User: What is the target?

Model: An RNA-binding S4 domain-containing protein from Bacteroidota, possibly just one domain of it.

User: Here are the starting sequences.

Target: MKTQFPLRKDQEYIHLIQLLKATNMVDNGALAQELVVEGEVKVNGEVEYQKRKKIRKGDKVEIWEEVIEVI

Minibinder, 76 residues: PRITEADREAAERAFMRVVAAYLENKRLSRRGGGLSRAGFERIARRSRRQRSELRRALAEGDAERLRRLIAEVFSQ

Where do they meet?

Model: Two binder helices cover the target's hydrophobic Met25, Val26, Leu31, Leu35 and Trp64, amid acidic Asp27, Glu34, Glu38, Glu40, Glu65 and Glu66. All structures and binding changes here are computed, and none is confirmed by measurement.

User: Is the binder swap p.Arg51His worth making?

Model: Probably, yes; a gain is predicted. In helix 2, Arg51 packs on target Trp64 and pairs with Glu65. Histidine gives up that salt bridge but keeps Trp64, packs on target Met25 and hydrogen-bonds to its backbone. A compact polar ring seems to suit this spot. This variant becomes the reference, the best design so far, on which subsequent swaps are made.

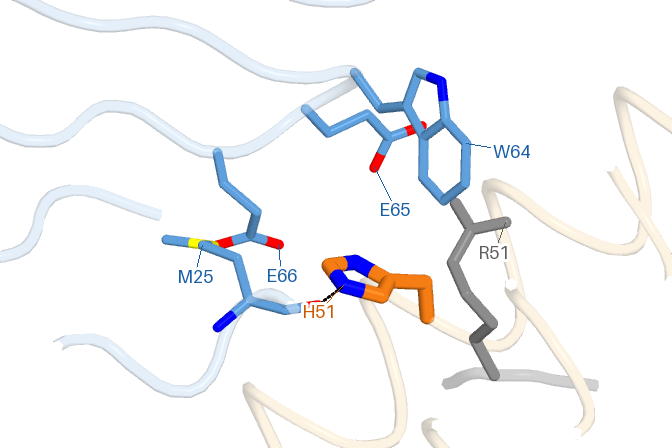
The p.Arg51His swap, old side chain gray and new orange, with target Met25, Trp64, Glu65 and Glu66 in blue. Here and below, any dashes link polar atoms that lie close in one sampled model; the discussion ignores those that don't recur across predictions.

User: Up, down or flat for p.Ser52Asp?

Model: Sharply down in the prediction. Ser52, in helix 2, rests against target Glu65, and with aspartate no reliable complex emerges. Crowding or repulsion from the nearby acids could be responsible.

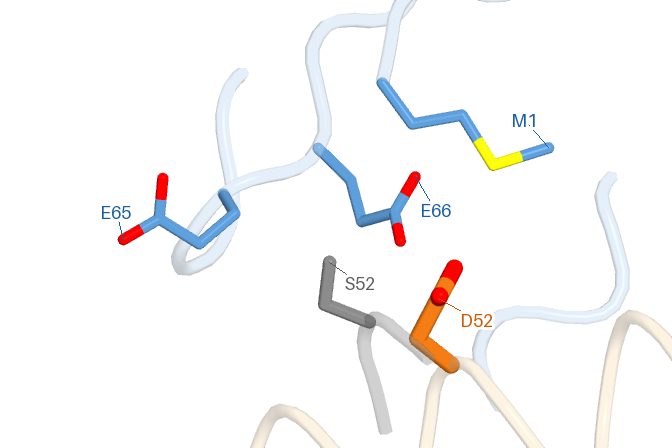
The p.Ser52Asp swap near target Met1, Glu65 and Glu66.

User: True or false: p.Ser52Asn binds less tightly than the reference.

Model: True, far less tightly as modelled, again without a dependable pose. Asparagine is neutral, so charge alone cannot explain both losses. The space beside target Glu65 probably favors something as small as serine, which stays.

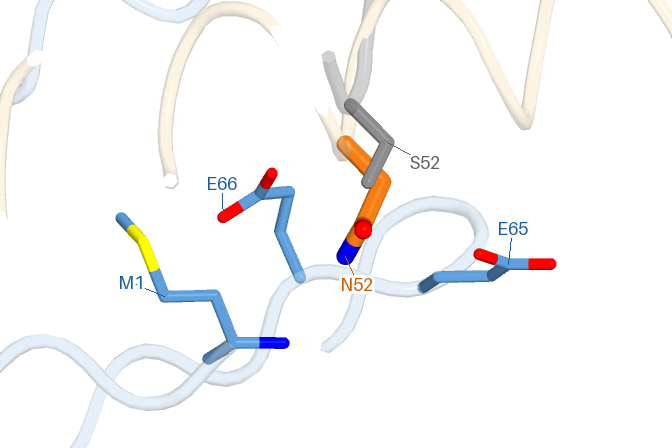
The p.Ser52Asn swap near target Met1, Glu65 and Glu66.

User: Which way, if any, does p.Arg48Lys move binding?

Model: Upward, by prediction, making this the reference. Both positively charged side chains pack on target Trp64 from helix 2, so the contacts leave the gain unexplained.

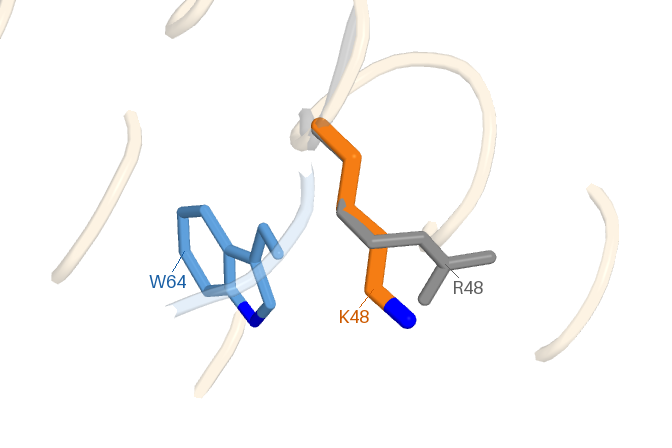
The p.Arg48Lys swap beside target Trp64.

User: Do p.Tyr22Asp, p.His51Arg and p.Arg55Ile together hurt the grip?

Model: Yes, it is predicted to weaken greatly, leaving no trustworthy pose. In the reference, helix 1's Tyr22 hydrogen-bonds to target Glu40 and packs on Trp64. Helix 2's Arg55 pairs with target Glu66 and bonds to the Thr23 and Asn24 backbone. Both go, along with His51, so no single swap can be blamed.

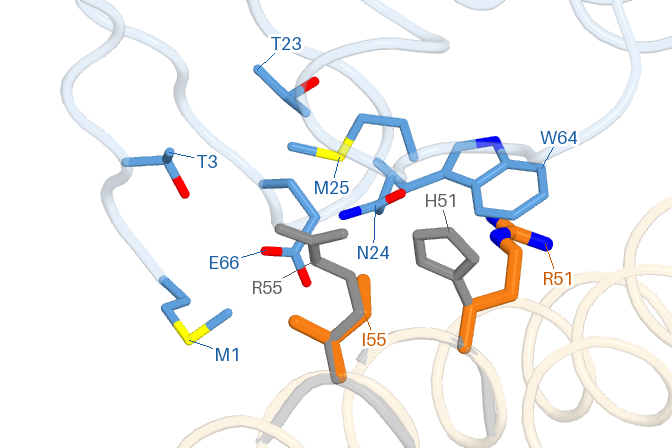
The p.Arg55Ile and p.His51Arg swaps, laid onto the earlier pose, near target Thr23, Asn24, Met25, Trp64 and Glu66.

User: Is p.Ala20Leu bad news for binding?

Model: Neither good nor bad, as computed. In helix 1, alanine only grazes target Leu31, whereas leucine packs against it. Binder Val19 loses target Val26, perhaps offsetting that. Ala20 stays.

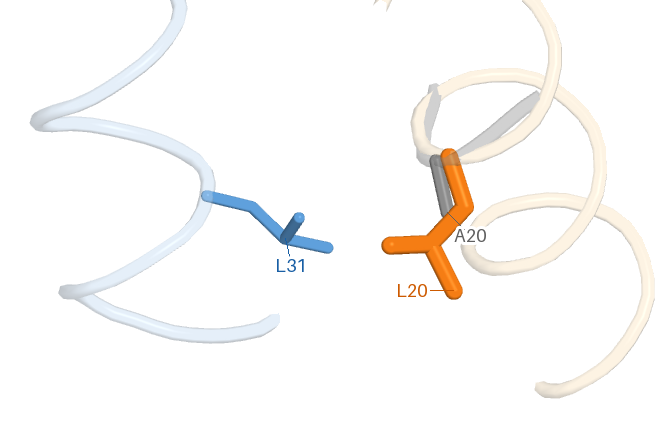
The p.Ala20Leu swap beside target Leu31.

User: Is p.Leu23Met worth it?

Model: Probably not; binding is predicted to fall. Both residues pack from helix 1 on target Glu34, Leu35 and Glu38, so the contacts show no cause. Branched leucine may fit better than flexible methionine, and it stays.

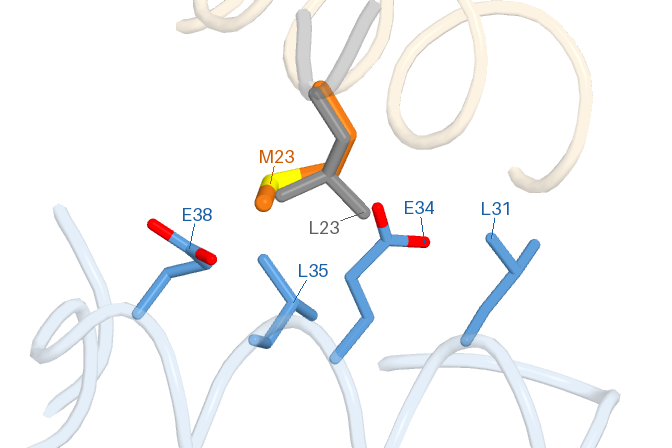
The p.Leu23Met swap among target Leu31, Glu34, Leu35 and Glu38.

User: Up, down or flat for p.Met16Asn?

Model: Strongly up in the prediction, giving a new reference. Met16, in helix 1, merely brushes target Asn28 and Leu31. Asparagine packs on target Asp27 and Leu31 and hydrogen-bonds to the Asp27 and Asn28 backbone, so its short amide likely suits this loop's exposed polar groups. Binder Ser52 and Arg55 also gain hydrogen bonds, to target Glu66 and Thr3 respectively.

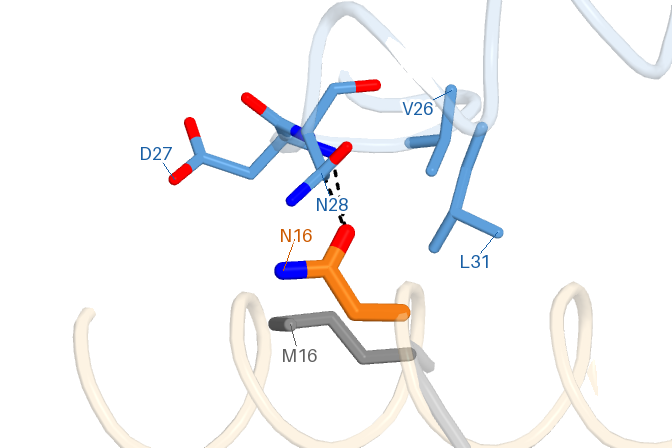
The p.Met16Asn swap near target Val26, Asp27, Asn28 and Leu31.

User: True or false: p.Glu12Leu loosens binding.

Model: False; computed binding is roughly equal. Helix 1's Glu12 lies against the like-charged target Asp27. Leucine keeps the packing without the charge, suggesting that the repulsion costs little. The reference stands.

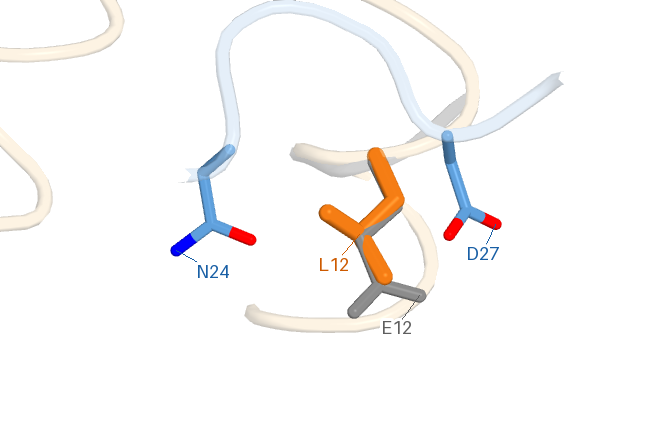
The p.Glu12Leu swap near target Asn24 and Asp27.

User: Where do p.Tyr22Asn, p.His51Leu and p.Leu58Ala together take binding?

Model: Far downward, by prediction, with no credible pose. Leu58, in helix 2, hardly reaches target Asn24, while Tyr22 and His51 both supply hydrogen bonds and pack on target Trp64. Losing those rings is a plausible cause, though neither is isolated here.

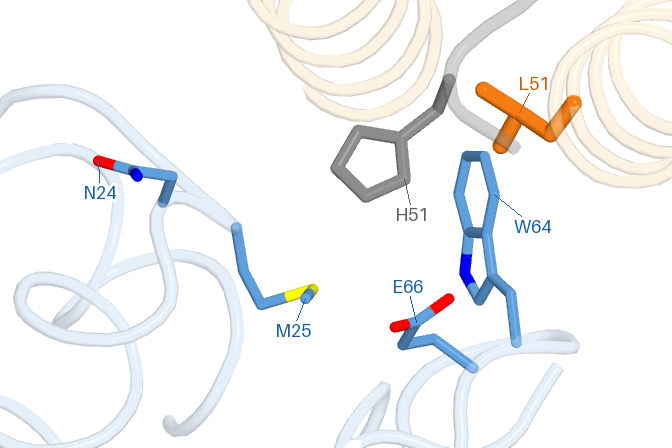
The p.His51Leu swap near target Asn24, Met25, Trp64 and Glu66.

User: Would combining p.Phe15Lys, p.Ala20Ser and p.His51Phe hurt the grip?

Model: No, it is expected to hold steady. In helix 1, Lys15 replaces packing on target Asn24 with a bond to its backbone, and Ser20 scarcely meets target Leu31. Phe51 cannot hydrogen-bond to target Met25 but packs on it, Trp64 and Glu66. Gains and losses may cancel; none of these swaps is carried forward.

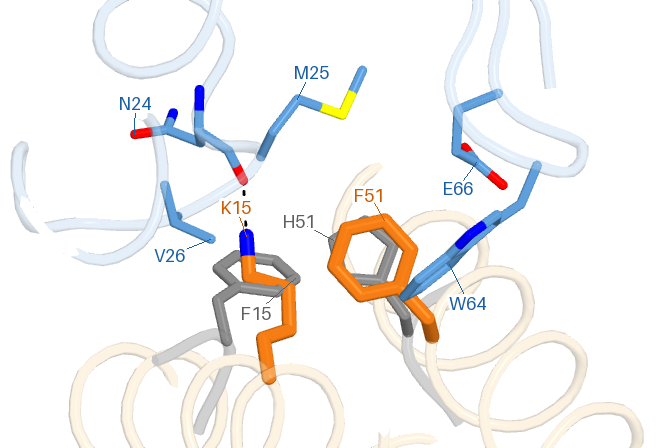
The p.His51Phe and p.Phe15Lys swaps near target Asn24, Met25, Trp64 and Glu66.

User: Is p.Val19Leu bad news?

Model: Yes, a large loss is predicted. Both residues pack from helix 1 on target Val26, Leu35 and Trp64, but with leucine, binder Asn16 loses its hold on target Asp27 and Asn28. The extra bulk may shift the helix in a snug site. Val19 stays.

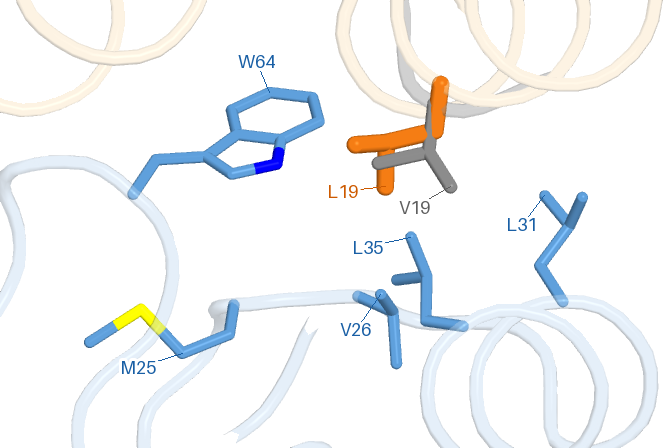
The p.Val19Leu swap among target Val26, Leu31, Leu35 and Trp64.

User: What about p.Arg30Ala: worth it?

Model: Probably not; modelled binding falls. Arg30, in helix 1, forms a salt bridge with target Glu38, while alanine makes no lasting contact. That charge pair appears useful, and Arg30 stays.

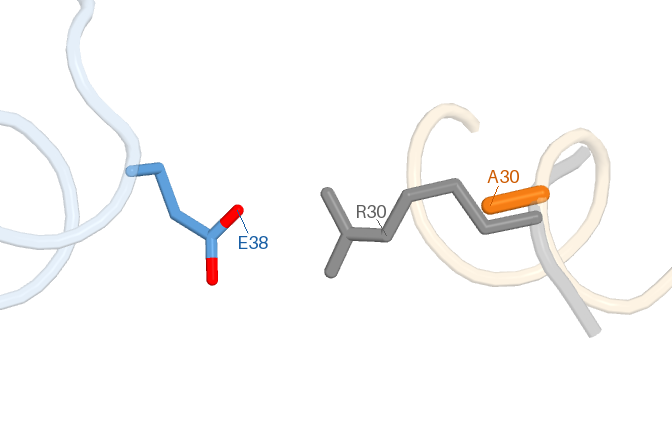
The p.Arg30Ala swap near target Glu38.

User: Up, down or flat for p.Glu12Arg, p.Phe15Asp and p.Arg27His together?

Model: Flat, as predicted, so the reference stands. Arg12 still packs on target Asp27, Asp15 gives up target Asn24, and helix 1's His27 drops the salt bridge to target Glu34. Binder Asn16 also loses its loop bonds. New contacts may compensate, including binder Val19 with target Leu31 and binder Arg55 with the target's Met25 backbone.

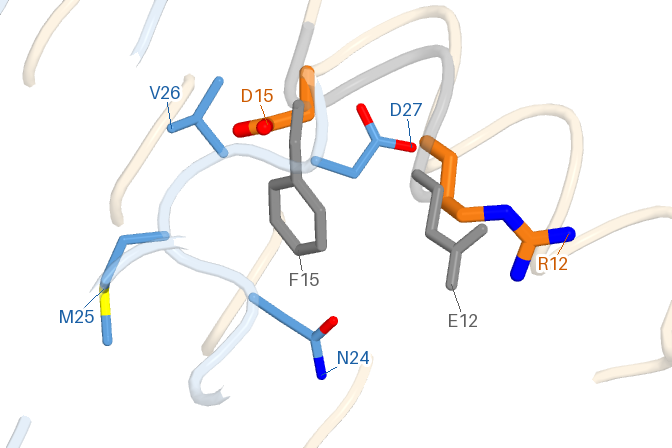
The p.Phe15Asp and p.Glu12Arg swaps near target Asn24, Met25, Val26 and Asp27.

User: True or false: p.His51Met binds less tightly than the reference.

Model: True, in the prediction. Methionine keeps the packing on target Met25 and Trp64 but loses the backbone hydrogen bond. Phenylalanine also lacked that bond in a combination that held level, so ring shape may matter too. His51 stays.

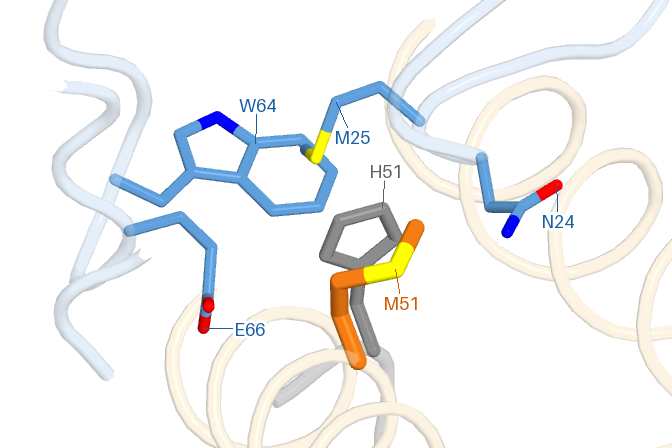
The p.His51Met swap near target Asn24, Met25, Trp64 and Glu66.

User: Which way do p.Glu12Gln, p.Phe15Lys and p.Glu24Arg together move binding?

Model: Upward, as computed, and this becomes the reference. Gln12 packs on target Asp27 without repelling it, and Lys15 bonds to the target's Asn24 backbone. Binder position 24, in helix 1, has no stable target contact either way. Binder Asn16 trades its bond to target Asn28 for one to the Asp27 side chain. Added positive charge may suit this acidic site, but no swap earns individual credit.

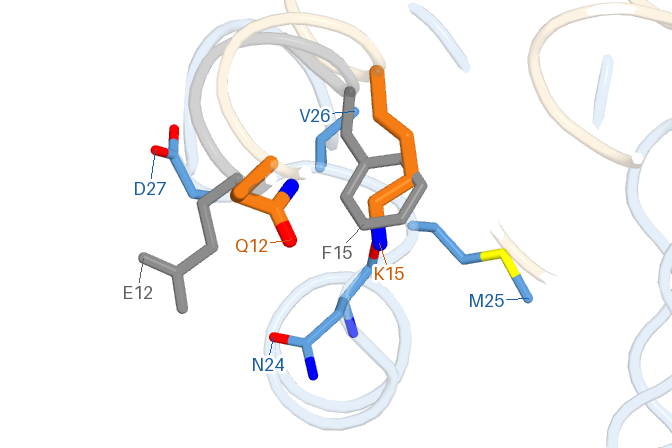
The p.Glu12Gln and p.Phe15Lys swaps near target Asn24, Met25, Val26 and Asp27.

User: Does p.Arg37Glu hurt the grip?

Model: No, predicted binding holds steady. Neither residue at this helix 2 position engages the target, which probably explains why the charge reversal is tolerated. Arg37 stays.

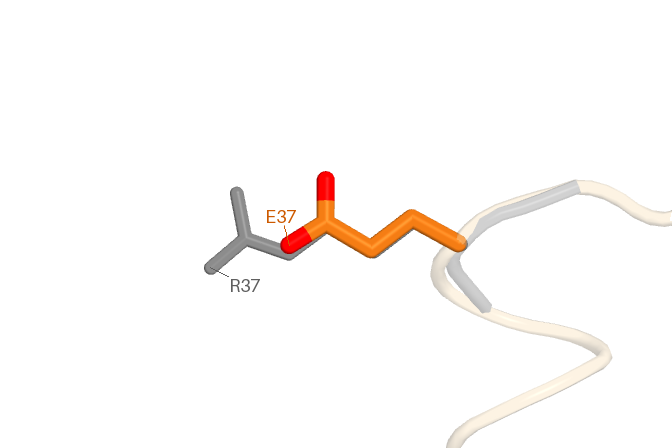
The p.Arg37Glu swap, with no target residue close enough to draw.

User: Is p.Ser29His bad news?

Model: Neither good nor bad, by prediction. Neither serine nor histidine keeps a target contact from this helix 1 position, and the reference stands.

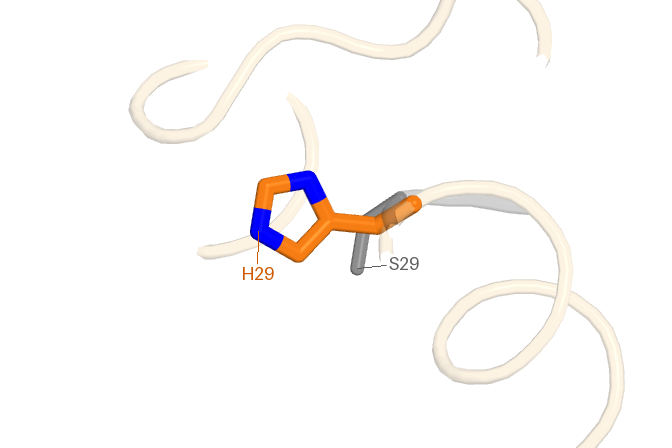
The p.Ser29His swap, with no target residue close enough to draw.

User: Which design is best overall?

Model: The one carrying p.Glu12Gln, p.Phe15Lys, p.Met16Asn, p.Glu24Arg, p.Arg48Lys and p.Arg51His. It is predicted to bind far better than the start, with a confidently modelled interface.

Final sequence: PRITEADREAAQRAKNRVVAAYLRNKRLSRRGGGLSRAGFERIARRSKRQHSELRRALAEGDAERLRRLIAEVFSQ

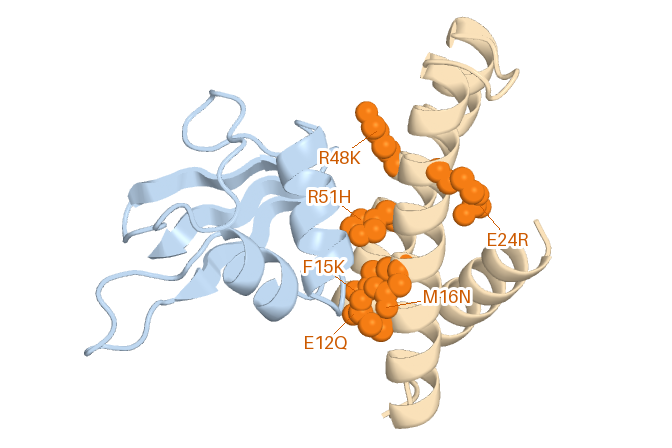
The final complex, target pale blue and binder pale orange, with side chains that differ from the start as orange spheres.

User: What does this target want from a binder?

Model: The predictions favor a closely fitted hydrophobic center, with binder Val19 against target Val26, Leu35 and Trp64, and binder Leu23 against target Leu35. Around target Trp64, they favor Lys48 and the rings of His51 and Tyr22, although Tyr22 is only changed in combinations.

They also favor polar side chains that reach the target's loop backbone, notably Asn16 at target Asp27 and His51 at target Met25. Gln12, Lys15 and Arg24 are supported only as a set. At the acidic rim, the modelled salt bridges run from binder Arg30 to target Glu38, Lys26 to target Glu38 and Glu40, and Arg55 to target Glu66, with only Arg30 examined alone.

They argue against leucine at binder position 19, methionine at 16, 23 or 51, aspartate or asparagine in place of small Ser52, and trimming Arg30 to alanine.